Reading an antibody interface on a MerR regulator, one mutation at a time

One arginine dominates this site: a long, positively charged side chain on a target helix, with the heavy chain of an antibody folded around it. The target is a DNA-binding transcriptional regulator of the MerR family, from Actinomycetes, and the sequence used may be one domain of it. MerR proteins typically grip DNA through a helix-turn-helix motif. The binder is an antibody Fv, its heavy and light variable domains written HC and LC and each numbered sequentially from its own first residue.

Target sequence: MAGHLQIGEVAERTGLSLRTIRYYGEVDLVSPSSRSEGGFRLYTEHDVERLQVVKRMKPLDFTLEEMREVLSVLDRLEAAGPADRADLLADLTRVRAEAEARRTRLRAKLDAAEAFLADLDRTLGA
Starting binder: VH: QVQLVQSGAEVKKPGASVKVSCKASGYIFTDADISWVRQAPGQGLEWMGVISGSGYPDYAQKLQGRVTMTTDTSTSTAYMELRSLRSDDTAVYYCARQDHKGLSVWGQGTTVTVSS VL: DIQMTQSPSSLSASVGDRVTITCRASEDISKYVSWYQQKPGKAPKLLIYAADKLETGVPSRFSGSGSGTDFTLTISSLQPEDFATYYCQQYSSKPTFGQGTKLEIK

The predicted pose of the binder on its target:
Amino acid sequence: MAGHLQIGEVAERTGLSLRTIRYYGEVDLVSPSSRSEGGFRLYTEHDVERLQVVKRMKPLDFTLEEMREVLSVLDRLEAAGPADRADLLADLTRVRAEAEARRTRLRAKLDAAEAFLADLDRTLGA
Amino acid sequence: QVQLVQSGAEVKKPGASVKVSCKASGYIFTDADISWVRQAPGQGLEWMGVISGSGYPDYAQKLQGRVTMTTDTSTSTAYMELRSLRSDDTAVYYCARQDHKGLSVWGQGTTVTVSS
Amino acid sequence: DIQMTQSPSSLSASVGDRVTITCRASEDISKYVSWYQQKPGKAPKLLIYAADKLETGVPSRFSGSGSGTDFTLTISSLQPEDFATYYCQQYSSKPTFGQGTKLEIK
């Protein structure tokens, strides 16, 4: 496949389900770059990279629109000249701060779960 | 290791609804889809629809408007609800994990009988 | 929706025979075909995926081939436990099944 991947390989590479990959195309979050003569979705390596970004944002409870904005900022940074770069980097810094806050909340939930499991182990006679 | 365990058999009257559960274990629930497939007595397999582990459904056209598929990621459970039941909805209902191989692991089946 | 047409609908064969079952898609589906075996009272079991890849634990006498619209499941030397119903399924788009092929002992 000359630089293009079909959906089955994309799913294998990203760990996303076939339905999720199709859904992201349906809502124009990550659309396939082209279609084969038979109508199959064809994805580039860049599309796979965008799907990986989306996959990593999902556990942090970013919304579809928030994910769309991050992808837009990343795409624009690749093409940015010096005048636009500072504003785009500021946008990305805000995204990083939000991601860090969400990571902190997840860590707190994990700690609470660990404490509960330890309580159960003591009760079970460990 | 990967298992799908379905809820028990149901007997329903025409016009009622049925909701079948499918509890998954042995894999990260949001990494794969759950397809629902039914098989009427003596008949072949009929795909009903699919839902991603994150809750994005897609339904067979024949069933659009009568079926709802949902997930509960906290319990790794998928649900299929079929409404306005008819006698020709009598079937064994399967859930199956959908991944890059197709339907790689199947539940044991849930018999739904629709009779007056 | 993509239609899958299996042939034959039923087949009688003897232990040791080579058996071929075919499936035709109404549109090009690349290699996105899987094959399932179902015994009475049991859920189907995956045999072959991506047209020609053998699932873990499936005997090597099972093989698949094809691309585009025409696909084949072959059992090279039929065993007693192979008498079952076989289904193809495309998963290029909304999954659809072939109507099944019942393989019976002669």
């Amino acid at each position: 496949m000359a630089g293009h991947l079909q959906i089955g390989e994309v799913a294998e590479r990203t760990g996303l389900s076939l339905r999720t990959i199709r859904y992201y195309g349906e809502v124009d979050l990550v659309s396939p770059s082209s279609r084969s003569e038979g109508g199959f979705r064809l994805y580039t390596e860049h599309d796979v990279e965008r799907l990986q970004v989306v996959k990593r944002m999902k556990p942090l409870d970013f919304t579809l629109e928030e994910m769309r904005e991050v992808l837009s900022v990343l795409d624009r940074l690749e093409a940015a000249g010096p005048a636009d770069r500072a504003d785009l980097l500021a946008d990305l810094t805000r995204v990083r701060a939000e991601a860090e806050a969400r990571r902190t909340r997840l860590r707190a939930k994990l700690d609470a779960a660990e404490a509960f499991l330890a309580d159960l182990d003591r009760t079970l006679g460990a | 290791q990967v298992q799908l365990v379905q809820s028990g058999a149901e007997v329903k009257k025409p016009g009622a609804s049925v909701k079948v559960s499918c509890k998954a274990s042995g894999y990260i629930f949001t990494d794969a889809d759950i397809s629902w497939v039914r098989q009427a007595p003596g008949q072949g397999l009929e795909w009903m629809g699919v839902i991603s582990g994150s809750g994005y459904p897609d339904y067979a056209q024949k069933l659009q408007g009568r079926v709802t598929m949902t997930t509960d990621t906290s319990t790794s459970t998928a649900y299929m609800e079929l409404r306005s039941l008819r006698s020709d909805d009598t079937a064994v209902y399967y859930c199956a994990r959908q991944d890059h191989k197709g339907l790689s692991v199947w539940g044991q089946g849930t018999t739904v009988t629709v009779s007056s | 929706d993509i239609q899958m047409t299996q042939s034959p609908s039923s087949l009688s064969a003897s232990v040791g025979d080579r058996v071929t079952i075919t499936c035709r898609a109404s549109e090009d589906i690349s290699k996105y075909v899987s094959w399932y075996q179902q015994k009475p009272g049991k859920a189907p079991k995956l045999l072959i995926y991506a047209a020609d890849k053998l699932e873990t634990g499936v005997p090597s006498r099972f093989s698949g081939s094809g691309s585009g619209t025409d696909f084949t499941l072959t059992i090279s030397s039929l065993q007693p436990e192979d008498f079952a119903t076989y289904y193809c399924q495309q998963y290029s788009s909304k999954p659809t099944f072939g109507q099944g092929t019942k393989l019976e002992i002669k």

Structures here are modelled, and each verdict on binding is also computed, read from how well a structure prediction model rates the interface; nothing has been measured.

The arginine is target Arg19. In the starting model, HC Val50, Ser52 and Asp58 lie against it, and the backbones of HC Tyr56 and Pro57 hydrogen-bond to it. The HC Asp33 side chain bonds to target Ser17 and to the backbone of Arg19. The light chain works nearby: LC Asp28 and Ser30 rest on target Phe40, LC Tyr32 covers Gln6 and Gly8, and the backbones of LC Tyr91 and Ser92 bond to Arg22. Each design below is compared with the incumbent, the best design so far.

The first design carries HC Gln98Lys + HC Asp99Glu. Both old residues sit in CDR-H3 and only graze target Leu18. The pair is computed to be unfavorable, and the incumbent stays. The model gives no trustworthy placement for either new side chain. Perhaps longer, charged groups sit poorly beside nonpolar Leu18, though the two effects cannot be separated.

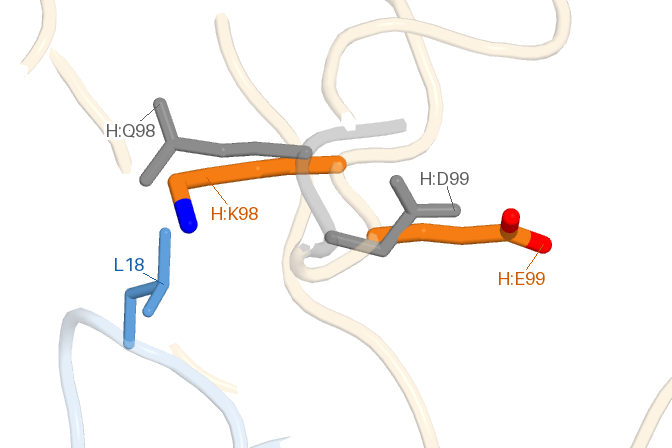
Close-up of HC Gln98Lys and HC Asp99Glu laid onto the earlier design's pose, with the old side chains gray, the new ones orange and target Leu18 blue. Each close-up shows one of several predicted models, with close polar atoms joined by dashes; the discussion ignores those that don't recur across predictions.

Next comes HC His100Asn + LC Tyr91Ile. HC His100, in CDR-H3, hydrogen-bonds to target Glu12 and lies against it; LC Tyr91, in CDR-L3, reaches Arg22 through its backbone. This design outperforms the incumbent in silico and replaces it. Asn100 keeps both contacts with Glu12, Ile91 makes only slight contact with Leu18 and Arg22, and neighboring LC Ser92 now rests on Phe40. A smaller polar group seems sufficient at HC 100, but the gain belongs to the pair.

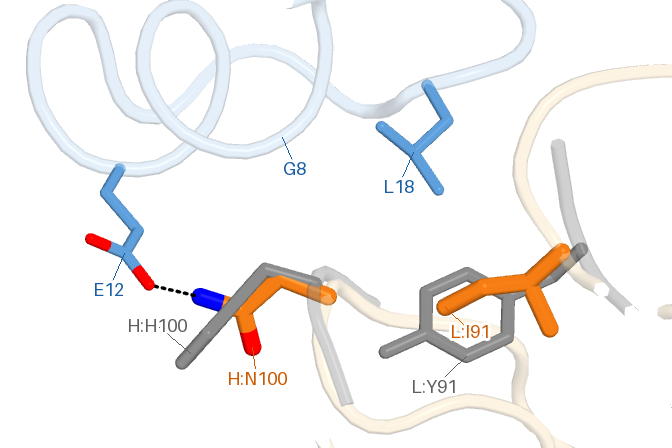
Close-up of HC His100Asn and LC Tyr91Ile, with target Gly8, Glu12 and Leu18.

HC Ile51Met + HC Asp58Val moves to CDR-H2. Ile51 brushes Arg19; Asp58 lies against Arg19 but also sits near Glu26, a like charge. Predicted affinity decreases sharply, and the incumbent stays. No reliable pose emerges from which to read new contacts. Valine cannot offer Arg19 a negative charge, which may be part of the cost, but methionine could contribute too.

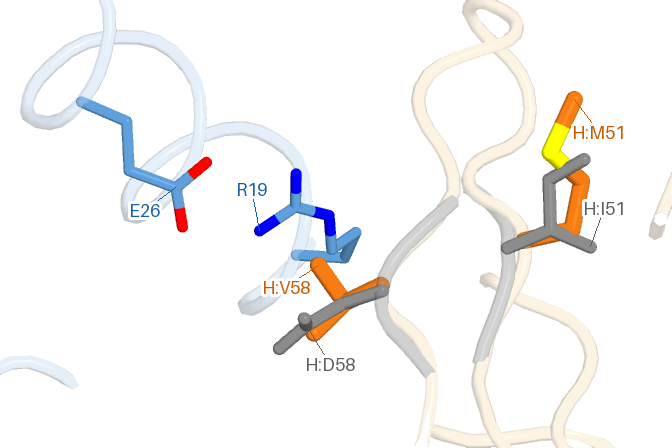
Close-up of HC Ile51Met and HC Asp58Val laid onto the earlier design's pose, with target Arg19 and Glu26.

HC Ser52Pro is a single mutation in the same loop, where Ser52 rests against Arg19. It scores far below the incumbent, which is kept. Again the model cannot place the new residue with confidence. Proline replaces a small polar side chain with a stiff, nonpolar ring, and this loop may not accommodate it.

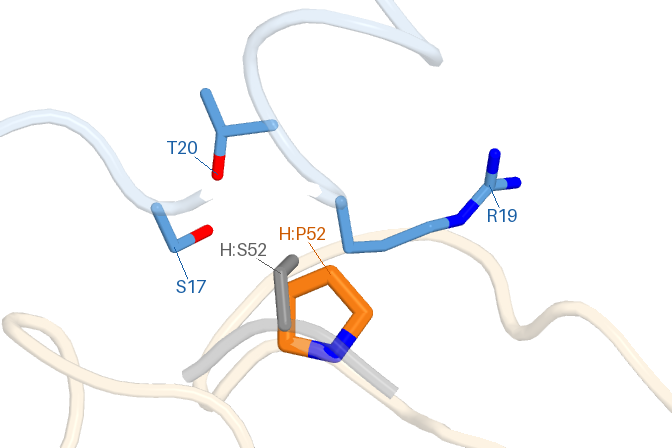
Close-up of HC Ser52Pro, with target Ser17, Arg19 and Thr20.

LC Pro95Tyr changes a CDR-L3 residue that has no steady contact with the target. In silico it is level with the incumbent, so it is not carried forward. Tyr95 does hydrogen-bond to Arg22 and lie against it, while LC Asp28 gains contact with Phe40 and LC Ser92 loses it. The new contacts may simply be offset by changes elsewhere.

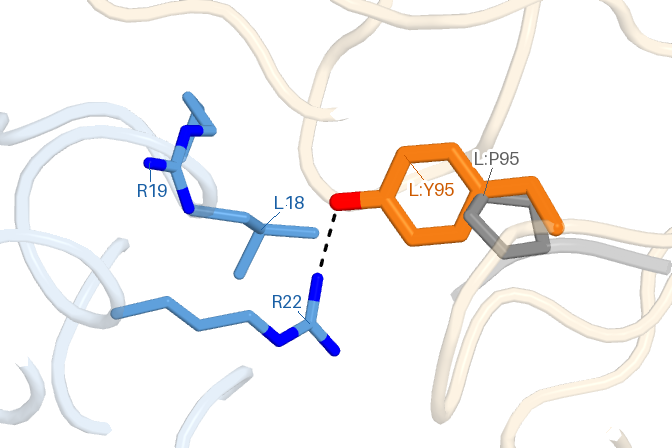
Close-up of LC Pro95Tyr, with target Leu18, Arg19 and Arg22.

HC Asp33Trp replaces the CDR-H1 aspartate whose side chain hydrogen-bonds to Ser17 and to the backbone of Leu18 and Arg19, while also resting on Arg19. The mutation is computed to be strongly unfavorable, leaving the incumbent in place. The model finds no dependable arrangement for it. A bulky, uncharged aromatic is probably a poor substitute for a compact acid here.

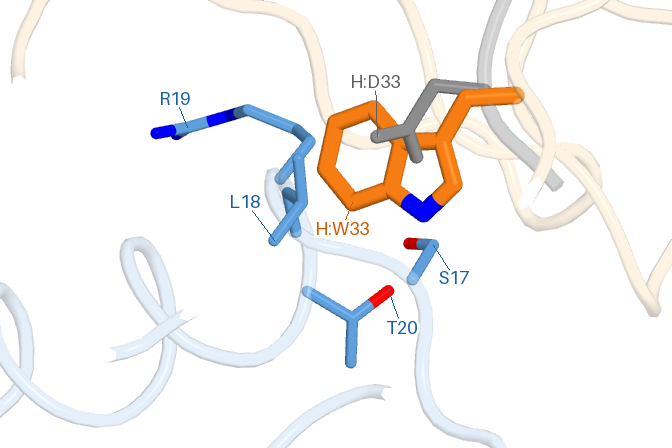
Close-up of HC Asp33Trp laid onto the earlier design's pose, with target Ser17, Leu18, Arg19 and Thr20.

HC Asp58Gly + LC Ser92Pro touches both chains. Asp58 still lies between Arg19 and Glu26; LC Ser92 bonds to Arg22 through its backbone and rests on Phe40. This design underperforms the incumbent by a wide margin in silico and is dropped. Its contacts cannot be read reliably. Glycine leaves no side chain to meet Arg19, a plausible loss, though the proline may be equally responsible.

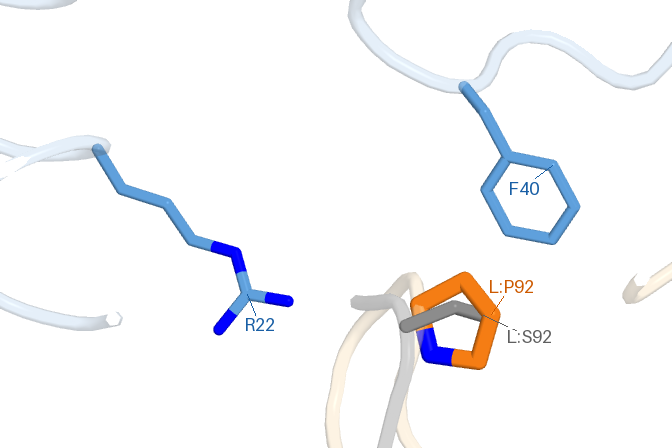
Close-up of LC Ser92Pro laid onto the earlier design's pose, with target Arg22 and Phe40.

HC Ile51Leu tests position 51 alone, where isoleucine only brushes Arg19. Predicted affinity decreases, and the incumbent remains. Leu51 has no steady target contact, and HC Asp58 is no longer close to Glu26. Easing that like-charge approach should not hurt, so the contacts do not explain the result.

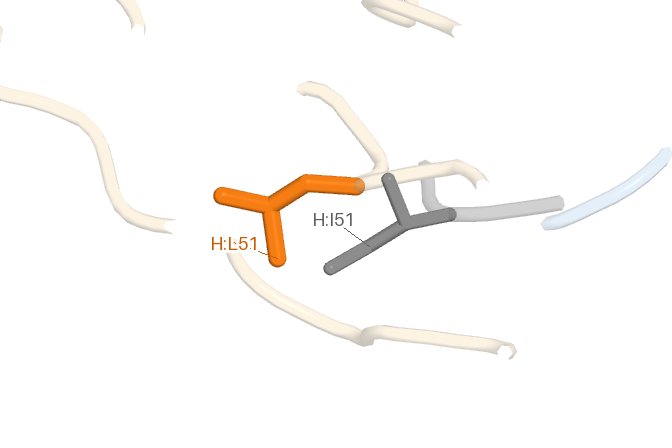
Close-up of HC Ile51Leu, where no target residue is close enough to be drawn.

HC Asp33Asn + LC Tyr32Ser pairs CDR-H1 with CDR-L1. Asp33 makes the hydrogen bonds to Ser17, Leu18 and Arg19 already described, and LC Tyr32 covers Gln6 and Gly8. The pair scores far below the incumbent and goes no further. No pose is firm enough to interpret. Asparagine is close to aspartate in size but neutral, so lost charge near Arg19 may matter; the loss of the tyrosine ring is not excluded.

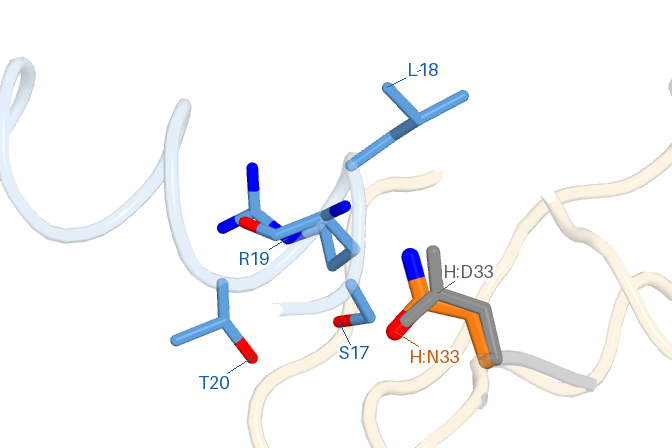
Close-up of HC Asp33Asn laid onto the earlier design's pose, with target Ser17, Leu18, Arg19 and Thr20.

LC Tyr32Ala + LC Ser92Lys removes that same tyrosine and alters the serine that contacts Arg22 and Phe40. The computed result is a near tie, and the incumbent is retained. Ala32 has no steady contact, but the Lys92 side chain hydrogen-bonds to the backbone of Gly38 and lies along Phe40, while HC Tyr56 gains contact with target Tyr24. The longer lysine may compensate for what the alanine gives up.

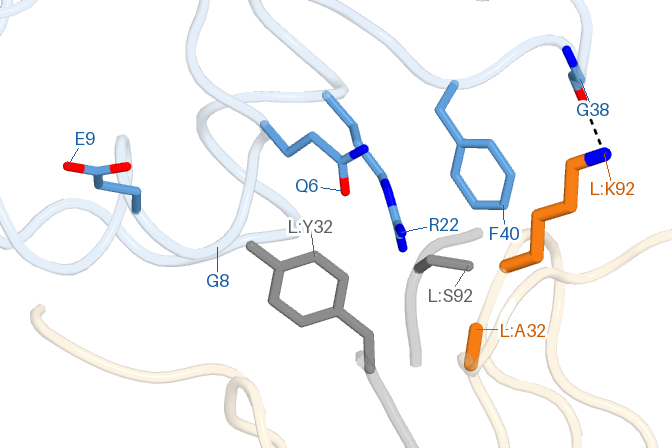
Close-up of LC Tyr32Ala and LC Ser92Lys, with target Gln6, Gly8, Glu9, Arg22, Gly38 and Phe40.

HC Pro57Ala + HC Asn100Asp alters a residue whose backbone bonds to Arg19 and the asparagine that bonds to Glu12. The design is computed to be unfavorable, so the incumbent holds. The binder settles in a different pose: Ala57 has no steady contact, and Asp100 only skims Ile7, Gly8 and Leu18. An acid facing Glu12 would meet like charge, which may help explain the shift, though Pro57Ala could share in it.

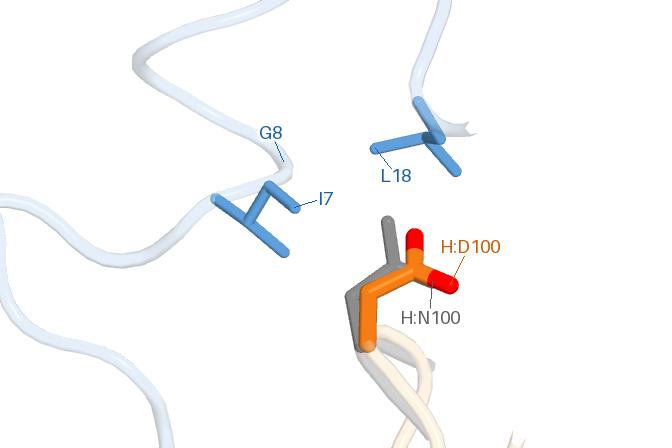
Close-up of HC Asn100Asp, the old binder laid onto the new pose, with target Ile7, Gly8 and Leu18.

HC Tyr56Asn + LC Tyr32Leu removes two tyrosines. HC Tyr56 bonds to Arg19 through its backbone, lies against target Tyr23 and hydrogen-bonds to Lys58 through its side chain; LC Tyr32 covers Gln6 and Gly8. Predicted affinity decreases greatly, and the incumbent stands. The model offers no clear view of the altered contacts. Asparagine has no aromatic ring to set against Tyr23, a likely loss, but the share of each mutation is unknown.

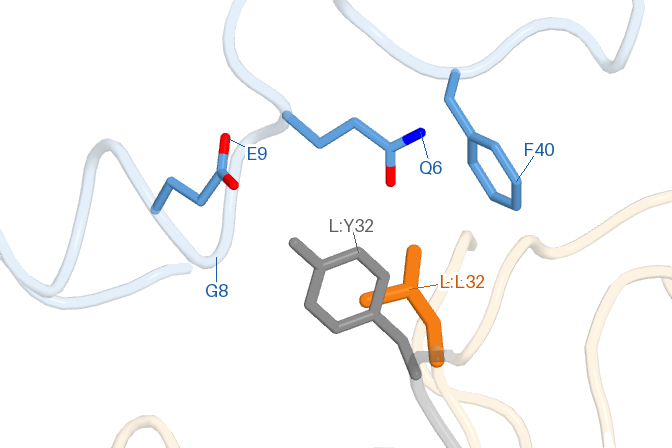
Close-up of LC Tyr32Leu laid onto the earlier design's pose, with target Gln6, Gly8, Glu9 and Phe40.

HC Ser54Asp + LC Pro95Tyr begins from two residues without steady target contacts. It scores above the incumbent and takes its place. Asp54 forms a salt bridge with Lys58, and Tyr95 again bonds to Arg22 and rests on it. HC Tyr56 gives up its bond to Lys58, LC Ser92 leaves Phe40, and HC Asp58 is no longer close to Glu26. Because Pro95Tyr alone was level against the same incumbent, the gain probably depends on Asp54, whose charge complements Lys58, alone or together with Tyr95.

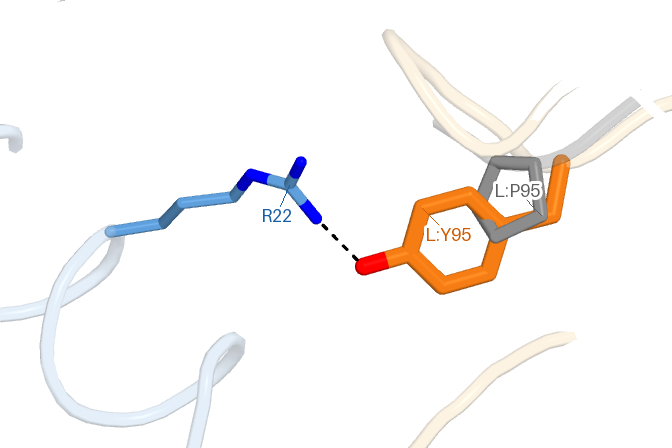
Close-up of LC Pro95Tyr, with target Arg22.

LC Asp28Ile replaces a charged CDR-L1 residue resting on Phe40. The mutation is computed to be favorable, and the design becomes the incumbent. Ile28 lies against Gly38. The LC Tyr32 side chain trades its bond to Gln6 and its contact with Phe40 for closer contact with Gly8 and a bond to the backbone of Glu9, while the HC Asn100 side chain adds one to the backbone of Gly8. A nonpolar side chain likely suits the surface around Gly38 and Phe40 better than an acid does.

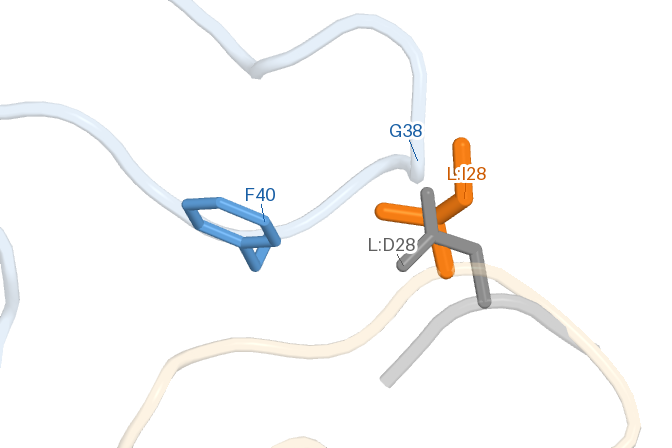
Close-up of LC Asp28Ile, with target Gly38 and Phe40.

HC Ser52Pro + LC Ser92Leu returns to the serine against Arg19 and to the one bonded through its backbone to Arg22. It underperforms the incumbent heavily in silico and is not adopted. Pro52 still rests on Arg19, and both Leu92 and LC Ile28 reach Phe40. However, HC Asp31 loses a salt bridge with Lys55, and HC Asp33 loses its contacts with Arg19. Those lost charged contacts probably outweigh the nonpolar gains. Ser52Pro was also poor alone, which makes it a suspect, but Leu92 is not cleared.

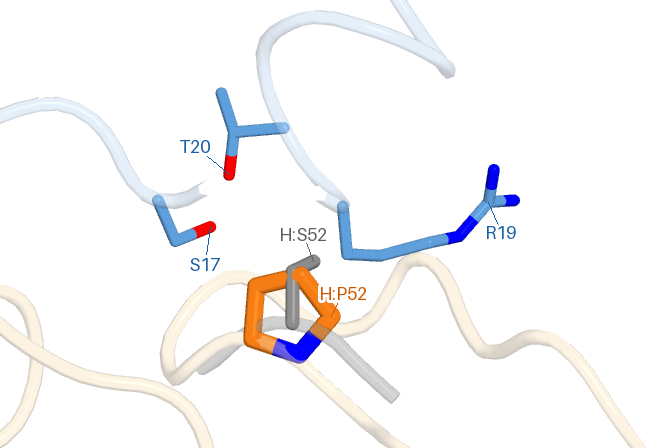
Close-up of HC Ser52Pro, with target Ser17, Arg19 and Thr20.

The overall best is therefore the design that added LC Asp28Ile. It also carries HC His100Asn, HC Ser54Asp, LC Tyr91Ile and LC Pro95Tyr, and it scores far above the starting binder, with moderate confidence in its predicted interface.

Final binder: VH: QVQLVQSGAEVKKPGASVKVSCKASGYIFTDADISWVRQAPGQGLEWMGVISGDGYPDYAQKLQGRVTMTTDTSTSTAYMELRSLRSDDTAVYYCARQDNKGLSVWGQGTTVTVSS VL: DIQMTQSPSSLSASVGDRVTITCRASEIISKYVSWYQQKPGKAPKLLIYAADKLETGVPSRFSGSGSGTDFTLTISSLQPEDFATYYCQQISSKYTFGQGTKLEIK

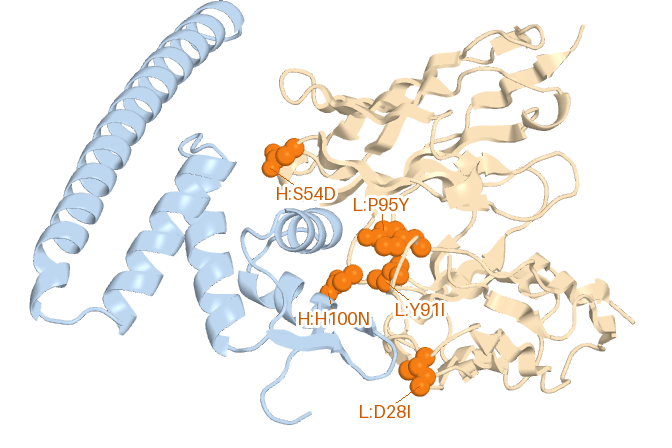
The whole final complex, with the target pale blue, the binder pale orange and the side chains that differ from the start shown as orange spheres.

What does this target want from a binder? The predictions favor acids in CDR-H1 and CDR-H2 facing its basic residues: HC Asp33 and Asp58 at Arg19, Asp31 at Lys55, and Asp54 at Lys58. Tryptophan at HC 33 fails alone; the evidence against asparagine there, and against losing Asp58, comes from pairs. HC 52 favors small, polar serine over proline, and HC 51 favors isoleucine over leucine, for reasons the contacts leave open. HC Tyr56 appears useful for its ring beside Tyr23, though it was tested only in a pair.

At HC 100, near Glu12, a neutral polar asparagine looks suitable and an acid looks risky. On the light chain, position 28 favors a nonpolar side chain near Gly38 and Phe40. LC Tyr32 makes good contacts in the final model, yet alanine was tolerated alongside Lys92, so its importance is unsettled. LC 92 accepted lysine in that pair, while proline and leucine appeared only in poor ones. LC Tyr95 reaches Arg22 but brings no predicted gain by itself. The main things to avoid are neutralizing the acids around Arg19, forcing proline into HC 52, and placing an acid opposite Glu12.